# Editing a minibinder against a beta-lactamase

Our target is a beta-lactamase from Pseudonocardiaceae, possibly just one domain of it: MKLTIIGCSGSVPGPAAPAPCYLVEADGFRLVLDLGNGALAELQARISTFDVDALAFSHLHPDHCADFSALAVLRRYHPDPPYPPEQRRLPVHGPSDTARRFAAQYAPNDGERLVTDFSDVFDFHPLTGETVQIGAAQGDLGPCHAPV

We start from this 94-residue minibinder: GKIMVIIIVRDSDGNGLWISLLRLDDDASIDDIVERSEDFLNDEFGGDFVELPEEERDYDIDAEDDDGLLPVEFRNADDDDDDEAFIIVMREDQ

Predicted complex (target, then binder):
Amino acid sequence: MKLTIIGCSGSVPGPAAPAPCYLVEADGFRLVLDLGNGALAELQARISTFDVDALAFSHLHPDHCADFSALAVLRRYHPDPPYPPEQRRLPVHGPSDTARRFAAQYAPNDGERLVTDFSDVFDFHPLTGETVQIGAAQGDLGPCHAPV
Amino acid sequence: GKIMVIIIVRDSDGNGLWISLLRLDDDASIDDIVERSEDFLNDEFGGDFVELPEEERDYDIDAEDDDGLLPVEFRNADDDDDDEAFIIVMREDQ
């Protein structure tokens, strides 16, 4: 398992210090933990965002999730995606209200916030303090230990 | 709690990645965080997780955390088990 620190700067990104984003790679699986301000651009310098297998958010302070809206635009409107993102939705693990909070981040007003739905290209899963299996190619969602 | 510990585990048996959240009091020391994380790993995944020295950790980029905490790697030392874990320490008010 390899950890790449894309960004770990608190609150406000600098020229070479983007806000928190961690890339975890294991067995060909790629997890991104947090997507702070400037982190999407730094991540794209290393890998395609379409090669990310799962996304997780520790919490929803802006410096940990600000670039989610830009990722959503990219997945919906990329002119030549390597696969149909609607048929391979990106799993997103986070607080139970993550999808609702991200609708408020993305939408330009309250009217559009109420109809903003990311289920076309994302699949939201609660991360509430229990140990969660993520990115298992086996498709098993087990408790906090190996299924055996 | 004001300190959040993100625990990411790779199961050596190929059962994928596991993620856990541990919340600690804002007065927890670095040594307390590491000890609590090690205890959690041993309780949840079994075995004998030990902290790797910084030079043996499989991470890329010399990053300095704003709160001075770098990611800590653990390895399960029990029975030649290759289970691996990282912890990432955050303040929930960041």

The site is mostly beta strand. Binder strand 2 pairs with the target's backbone at Val132 and Ile134, while strand 4 pairs at the target's Leu3 and Ile5. Strands 1 and 6 cover a largely hydrophobic surface running from the target's Met1 to its Ser58 and His59.

Every structure and binding effect you will meet is computed, and none is measured. At each step, we edit the current lead, our best binder so far, and compare the result with it.

## Around the target's Met1 and Phe29

We begin with serine in place of Asp66 and tryptophan in place of Phe86, and the prediction is probably tighter binding. Ser66 gives up a hydrogen bond to the backbone of target Gly10. Trp86 still lies against target Met1 and Leu3, and adds a hydrogen bond to that methionine's backbone. Tryptophan has a ring NH that phenylalanine lacks, which may explain the gain, though the edits are not tested apart. Both carry forward.

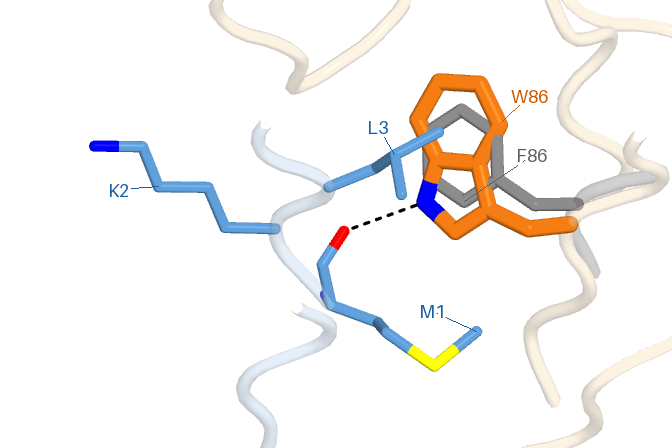
Tryptophan in place of Phe86 beside target Met1, Lys2 and Leu3, with the old side chain gray, the new one orange and the target's residues blue. Dashes in these pictures mark polar contacts in a single prediction; the text counts only contacts that most of the models share.

Next come valine in place of both Ile6 and Leu17, tyrosine in place of Phe45 and lysine in place of Ala85. As far as predicted binding goes, they are detrimental. Val6 no longer reaches target Ser58. Val17 keeps its backbone pairing but loses side-chain contact with target Phe29, Leu31 and Ile134. Shorter side chains plausibly leave this surface underfilled, and we keep the current lead.

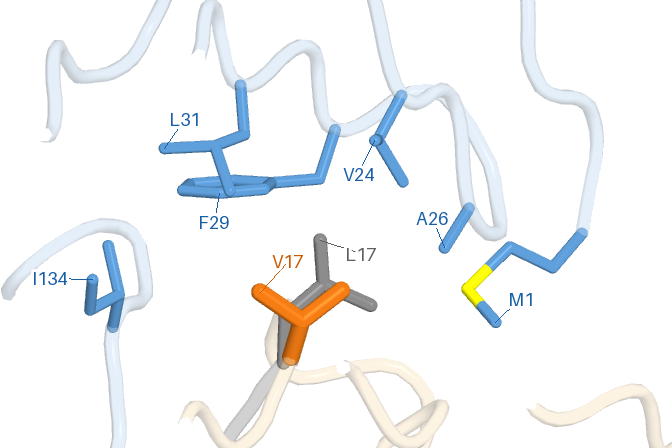
Valine in place of Leu17, with target Phe29, Leu31 and Ile134.

When we introduce phenylalanine in place of Leu17, isoleucine in place of Tyr59, glutamate in place of Asp60 and asparagine in place of Gly68, modelled binding improves. Phe17 retains target Phe29 and Leu31 and extends to Met1, Val24, Glu25 and Ala26. Ile59 adds target Ile5. The longer Glu60 keeps a salt bridge to target Arg46 and gains one to Lys2, while Asn68 makes no lasting contact. Better filling and charge pairing could both contribute, and all four edits join the current lead.

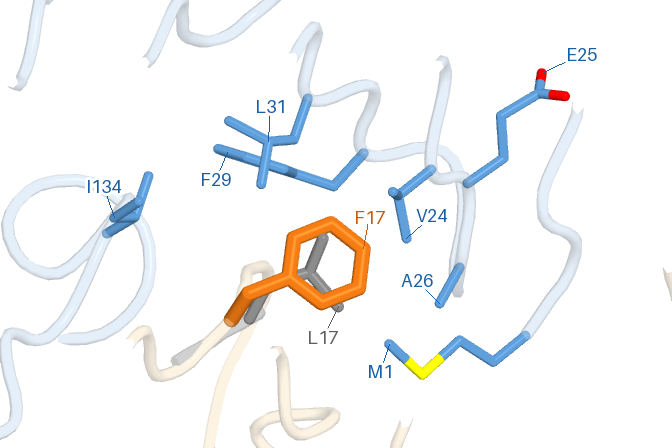
Phenylalanine in place of Leu17, among target Met1, Val24, Ala26, Phe29 and Leu31.

## Strand 1 and the target's His59 loop

With arginine in place of Val5 and proline in place of Ala63, the computed outcome is a large loss of binding. Arg5 finds target His59, but Pro63 leaves target Gly7, and the binder moves, pulling its Ile6 off target Leu33 and Ser58. Either the bulky charge or proline's constrained backbone might be responsible.

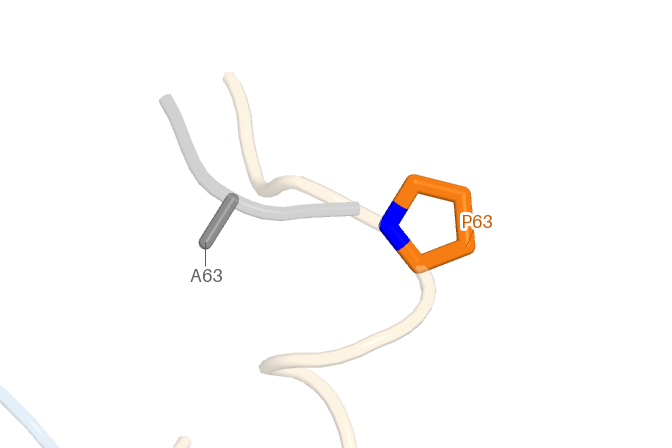
Proline in place of Ala63, with the old binder overlaid on the new pose.

Now arginine in place of Val5 comes with tyrosine in place of Ile7. Judged against the current lead, they confer greatly diminished predicted binding. Arg5 hydrogen-bonds to target His59, and Tyr7 to target Asp34 and Ser58, yet the binder slips and its Met4 and Ile6 lose contacts. The new bonds seem to come at the expense of the original fit. Arg5 is the shared suspect, and neither pair is kept.

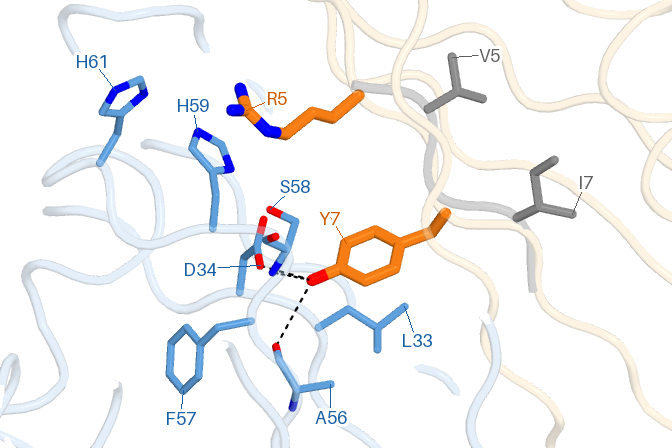
Tyrosine in place of Ile7 and arginine in place of Val5, near target Leu33, Asp34, Ser58 and His59.

## The paired strand edges and their neighbours

When you put phenylalanine in place of Trp18 and leucine in place of Ile19, expected affinity holds. Both side chains lose touch with target Val132, but the backbone bond to it survives. Similar hydrophobic residues appear to serve about equally well, so the current lead stays.

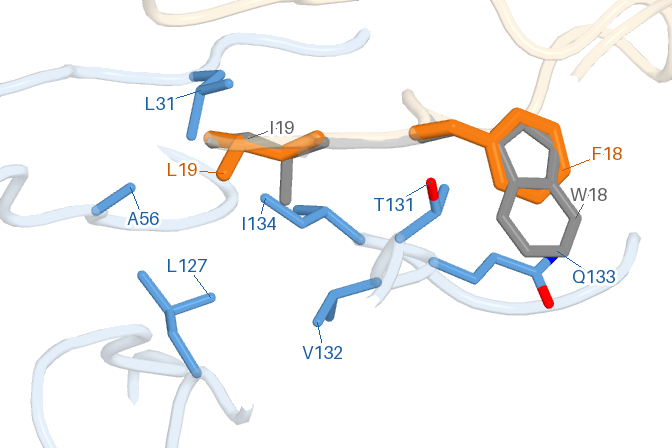
Phenylalanine in place of Trp18 and leucine in place of Ile19, along target Thr131 to Ile134.

Take leucine in place of Glu44, tyrosine in place of Phe45, threonine in place of Asp58 and lysine in place of Glu92: the prediction flags these as probably far looser. The binder resettles, losing hydrogen bonds from position 44 to target Thr131, from 58 to target Leu3, and from 92 to target His59 and His61. With disruption this widespread, we cannot single out a cause, and we drop the set.

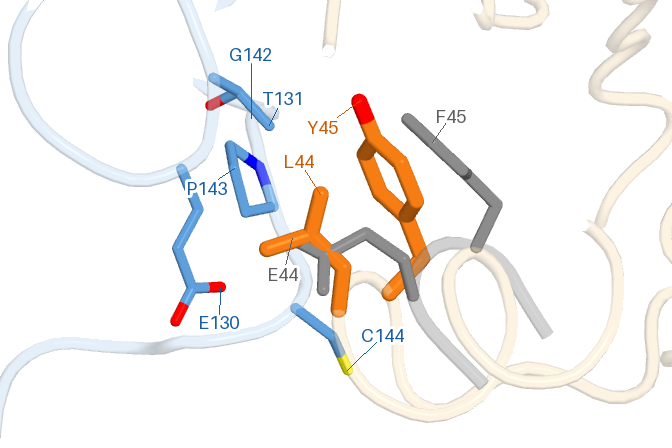
Leucine in place of Glu44 and tyrosine in place of Phe45, near target Thr131 and Pro143.

For modelled binding, tyrosine in place of Phe17, threonine in place of Ala63 and leucine in place of both Glu84 and Asp93 are strongly detrimental. In a displaced binder, Tyr17 loses target Met1, Val24, Glu25 and Leu31, and Leu84 lets go of target Met1. A hydroxyl may suit that hydrophobic patch poorly, but the lost hydrogen bond from Glu84 could matter too. None is retained.

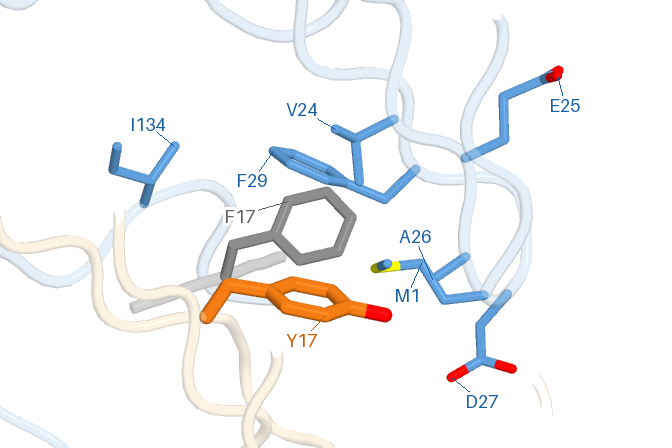
Tyrosine in place of Phe17, with target Met1, Ala26, Phe29 and Ile134.

When glutamine in place of Glu44 and methionine in place of Asp65 are introduced, predicted binding holds steady. Met65 gains contact with target Ile5 and Cys8, while Gln44 loses the hydrogen bond to target Thr131. These may cancel, or both may matter little. The current lead stands.

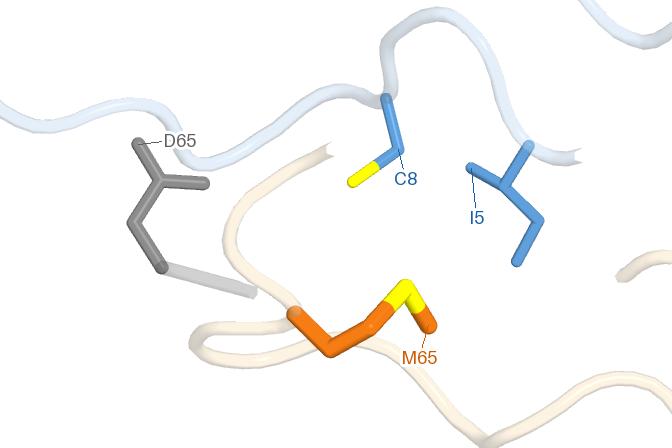
Methionine in place of Asp65 by target Ile5 and Cys8, with the old binder overlaid on the new pose.

## The hydrophobic face and its polar rim

The predicted outcome of tyrosine in place of Met4 and serine in place of Asp65 is a loss of binding. Tyr4 keeps target His59 but loses Ser58, and Ser65 only grazes the target. Flexible methionine perhaps fits this loop better than a rigid ring. We keep neither edit.

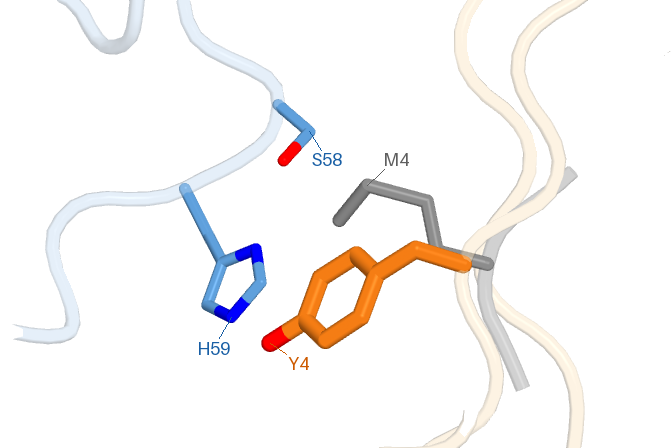
Tyrosine in place of Met4, beside target Ser58 and His59.

This step brings serine in place of Ile8, tyrosine in place of Ser20, methionine in place of Glu60 and asparagine in place of Glu92. Against the current lead, they confer much weaker computed binding. Ser8 loses target Val24 and Leu31, and Met60 retains neither the salt bridges nor the backbone pairing. The binder docks differently, plausibly because hydrophobic and charged anchors disappear together. We discard the set.

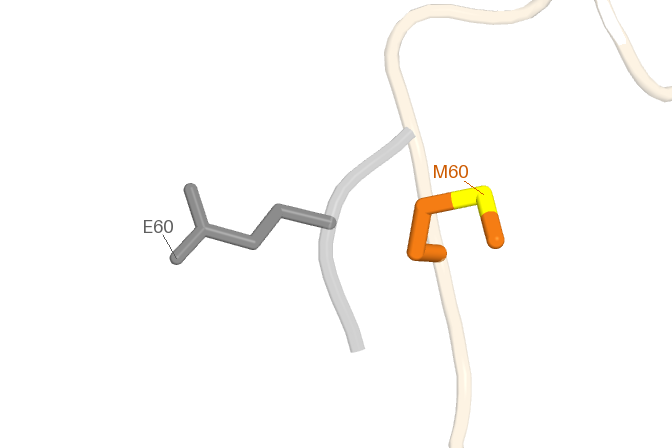
Methionine in place of Glu60, with the old binder overlaid on the new pose.

When you put in tryptophan in place of Ile8, isoleucine in place of Leu21, arginine in place of Glu44 and asparagine in place of Asp58, predicted affinity falls sharply. Trp8 reaches target Ala26, Asp27 and Phe29, but in a different binding arrangement. Ile21 now pairs with target Val132, previously the partner of binder Ile19, and Asn58 loses target Leu3. Tryptophan may be too large for the original fit. Nothing carries forward.

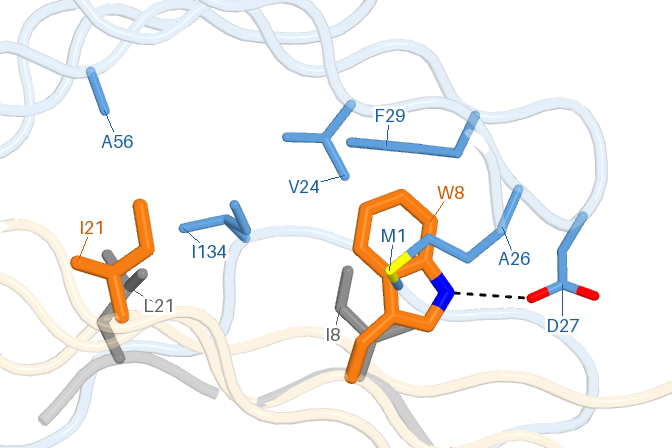
Tryptophan in place of Ile8 and isoleucine in place of Leu21 near target Val24, Phe29 and Ile134, with the old binder overlaid on the new pose.

Consider valine in place of Ile8, tryptophan in place of Glu60, glutamate in place of Asp65 and proline in place of Gln94: probably much looser, by the prediction. Val8 only brushes target Met1 and Val24. Trp60 lies against target Lys2 and Thr4 but forfeits the salt bridges and the backbone bond to target Ile5. Bulk seems a poor substitute for charge, although positions 8 and 60 again change together. The current lead remains.

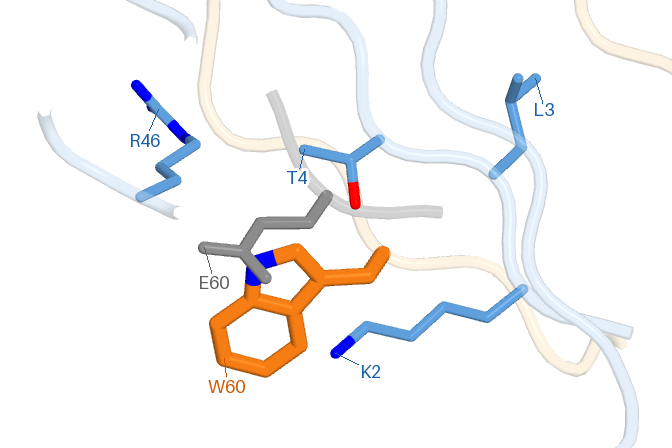
Tryptophan in place of Glu60, with target Lys2, Leu3, Thr4 and Arg46.

## The target's N-terminus and its Thr131 edge

As for isoleucine in place of Ala63 and lysine in place of Glu84, their computed effect on binding is severely detrimental. The binder moves, Ile63 trades target Gly7 for Pro18, and Lys84 loses target Met1. Crowding at 63 and the missing hydrogen bond at 84 are both reasonable explanations. We leave both edits behind.

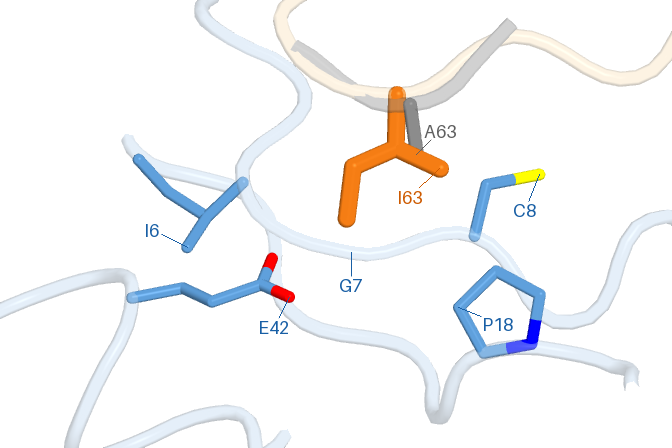
Isoleucine in place of Ala63, near target Gly7 and Pro18.

When we introduce valine in place of Arg10 and glutamate in place of Ile19, expected binding declines steeply. Val10 cannot keep the salt bridge to target Asp27. As the binder slides, Glu19 abandons target Leu127, Val132 and Ile134 for Glu130 and Thr131. A charge is probably costly on that hydrophobic patch, and neither edit stays.

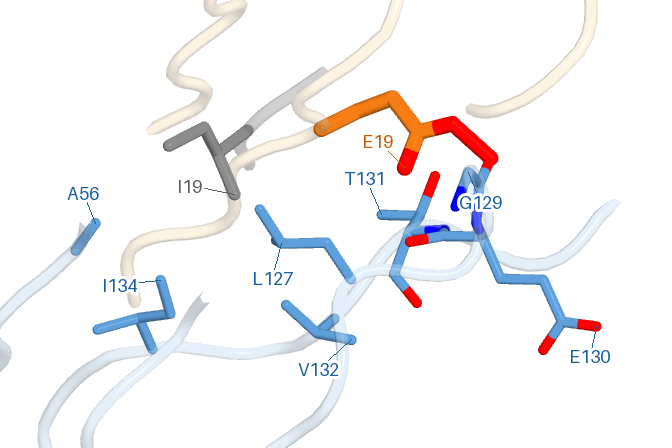
Glutamate in place of Ile19, with target Leu127, Glu130, Thr131 and Val132.

With methionine in place of Ser20, phenylalanine in place of Leu21, arginine in place of Glu44 and valine in place of Glu84, the modelled outcome is a large loss of binding. Positions 20 and 44 lose their hydrogen bonds to target Thr131, and Val84 hardly reaches target Met1. Phe21 meets target Ser58 instead of Leu127, suggesting that added bulk helps reposition the binder. We set these aside.

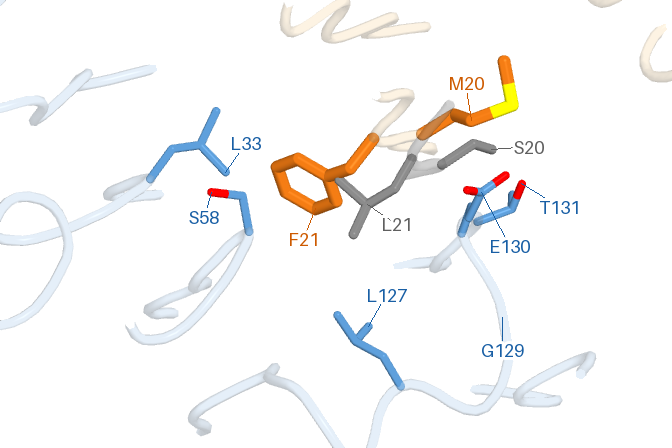
Methionine in place of Ser20 and phenylalanine in place of Leu21, near target Ser58, Leu127 and Glu130.

When you put leucine in place of Ile19 and arginine in place of Glu44, predicted affinity holds. Leu19 preserves the backbone pairing with target Val132. Arg44 hydrogen-bonds to target Thr131 and forms a salt bridge with Glu130, so this arginine alone is unlikely to explain the earlier losses. Without a gain, the current lead is unchanged.

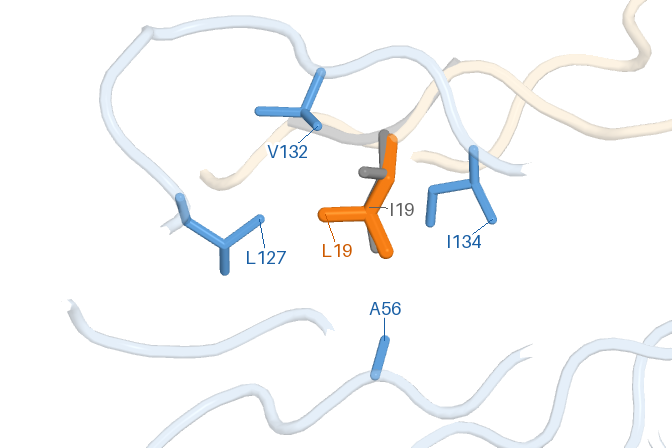
Leucine in place of Ile19, among target Ala56, Leu127, Val132 and Ile134.

## The whole interface

The best design comes from the third step and is predicted to bind better than the start. It carries Phe17, Ile59, Glu60, Ser66, Asn68 and Trp86: GKIMVIIIVRDSDGNGFWISLLRLDDDASIDDIVERSEDFLNDEFGGDFVELPEEERDIEIDAEDSDNLLPVEFRNADDDDDDEAWIIVMREDQ

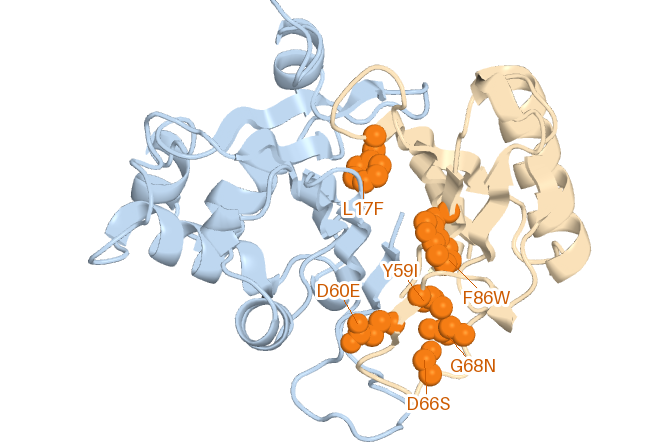
The final complex, with the target pale blue, the binder pale orange and side chains that differ from the start as orange spheres.

So what does this target want? The predictions favor backbone pairing along both edges: binder positions 17 and 19 with target Ile134 and Val132, and binder positions 58, 60 and 62 with target Leu3 and Ile5.

Between those edges, they favor well-fitted hydrophobic side chains on the binder: methionine at 4, isoleucine at 6, 8 and 59, phenylalanine at 17, isoleucine or leucine at 19, and tryptophan at 86. At the rim, they favor binder Glu60 facing target Lys2 and Arg46, binder Arg10 facing target Asp27, and binder Glu84 bonding to target Met1. Binder positions 18, 44 and 65 look more forgiving.

Because the edits come in groups, these preferences are inferences. Still, the predictions argue against shrinking the binder's hydrophobic anchors, adding charge at 5 or 19, enlarging Ile8 or Ala63, and removing the acids at 60 and 84. Above all, they disfavor new contacts that come with moving the binder out of its seat.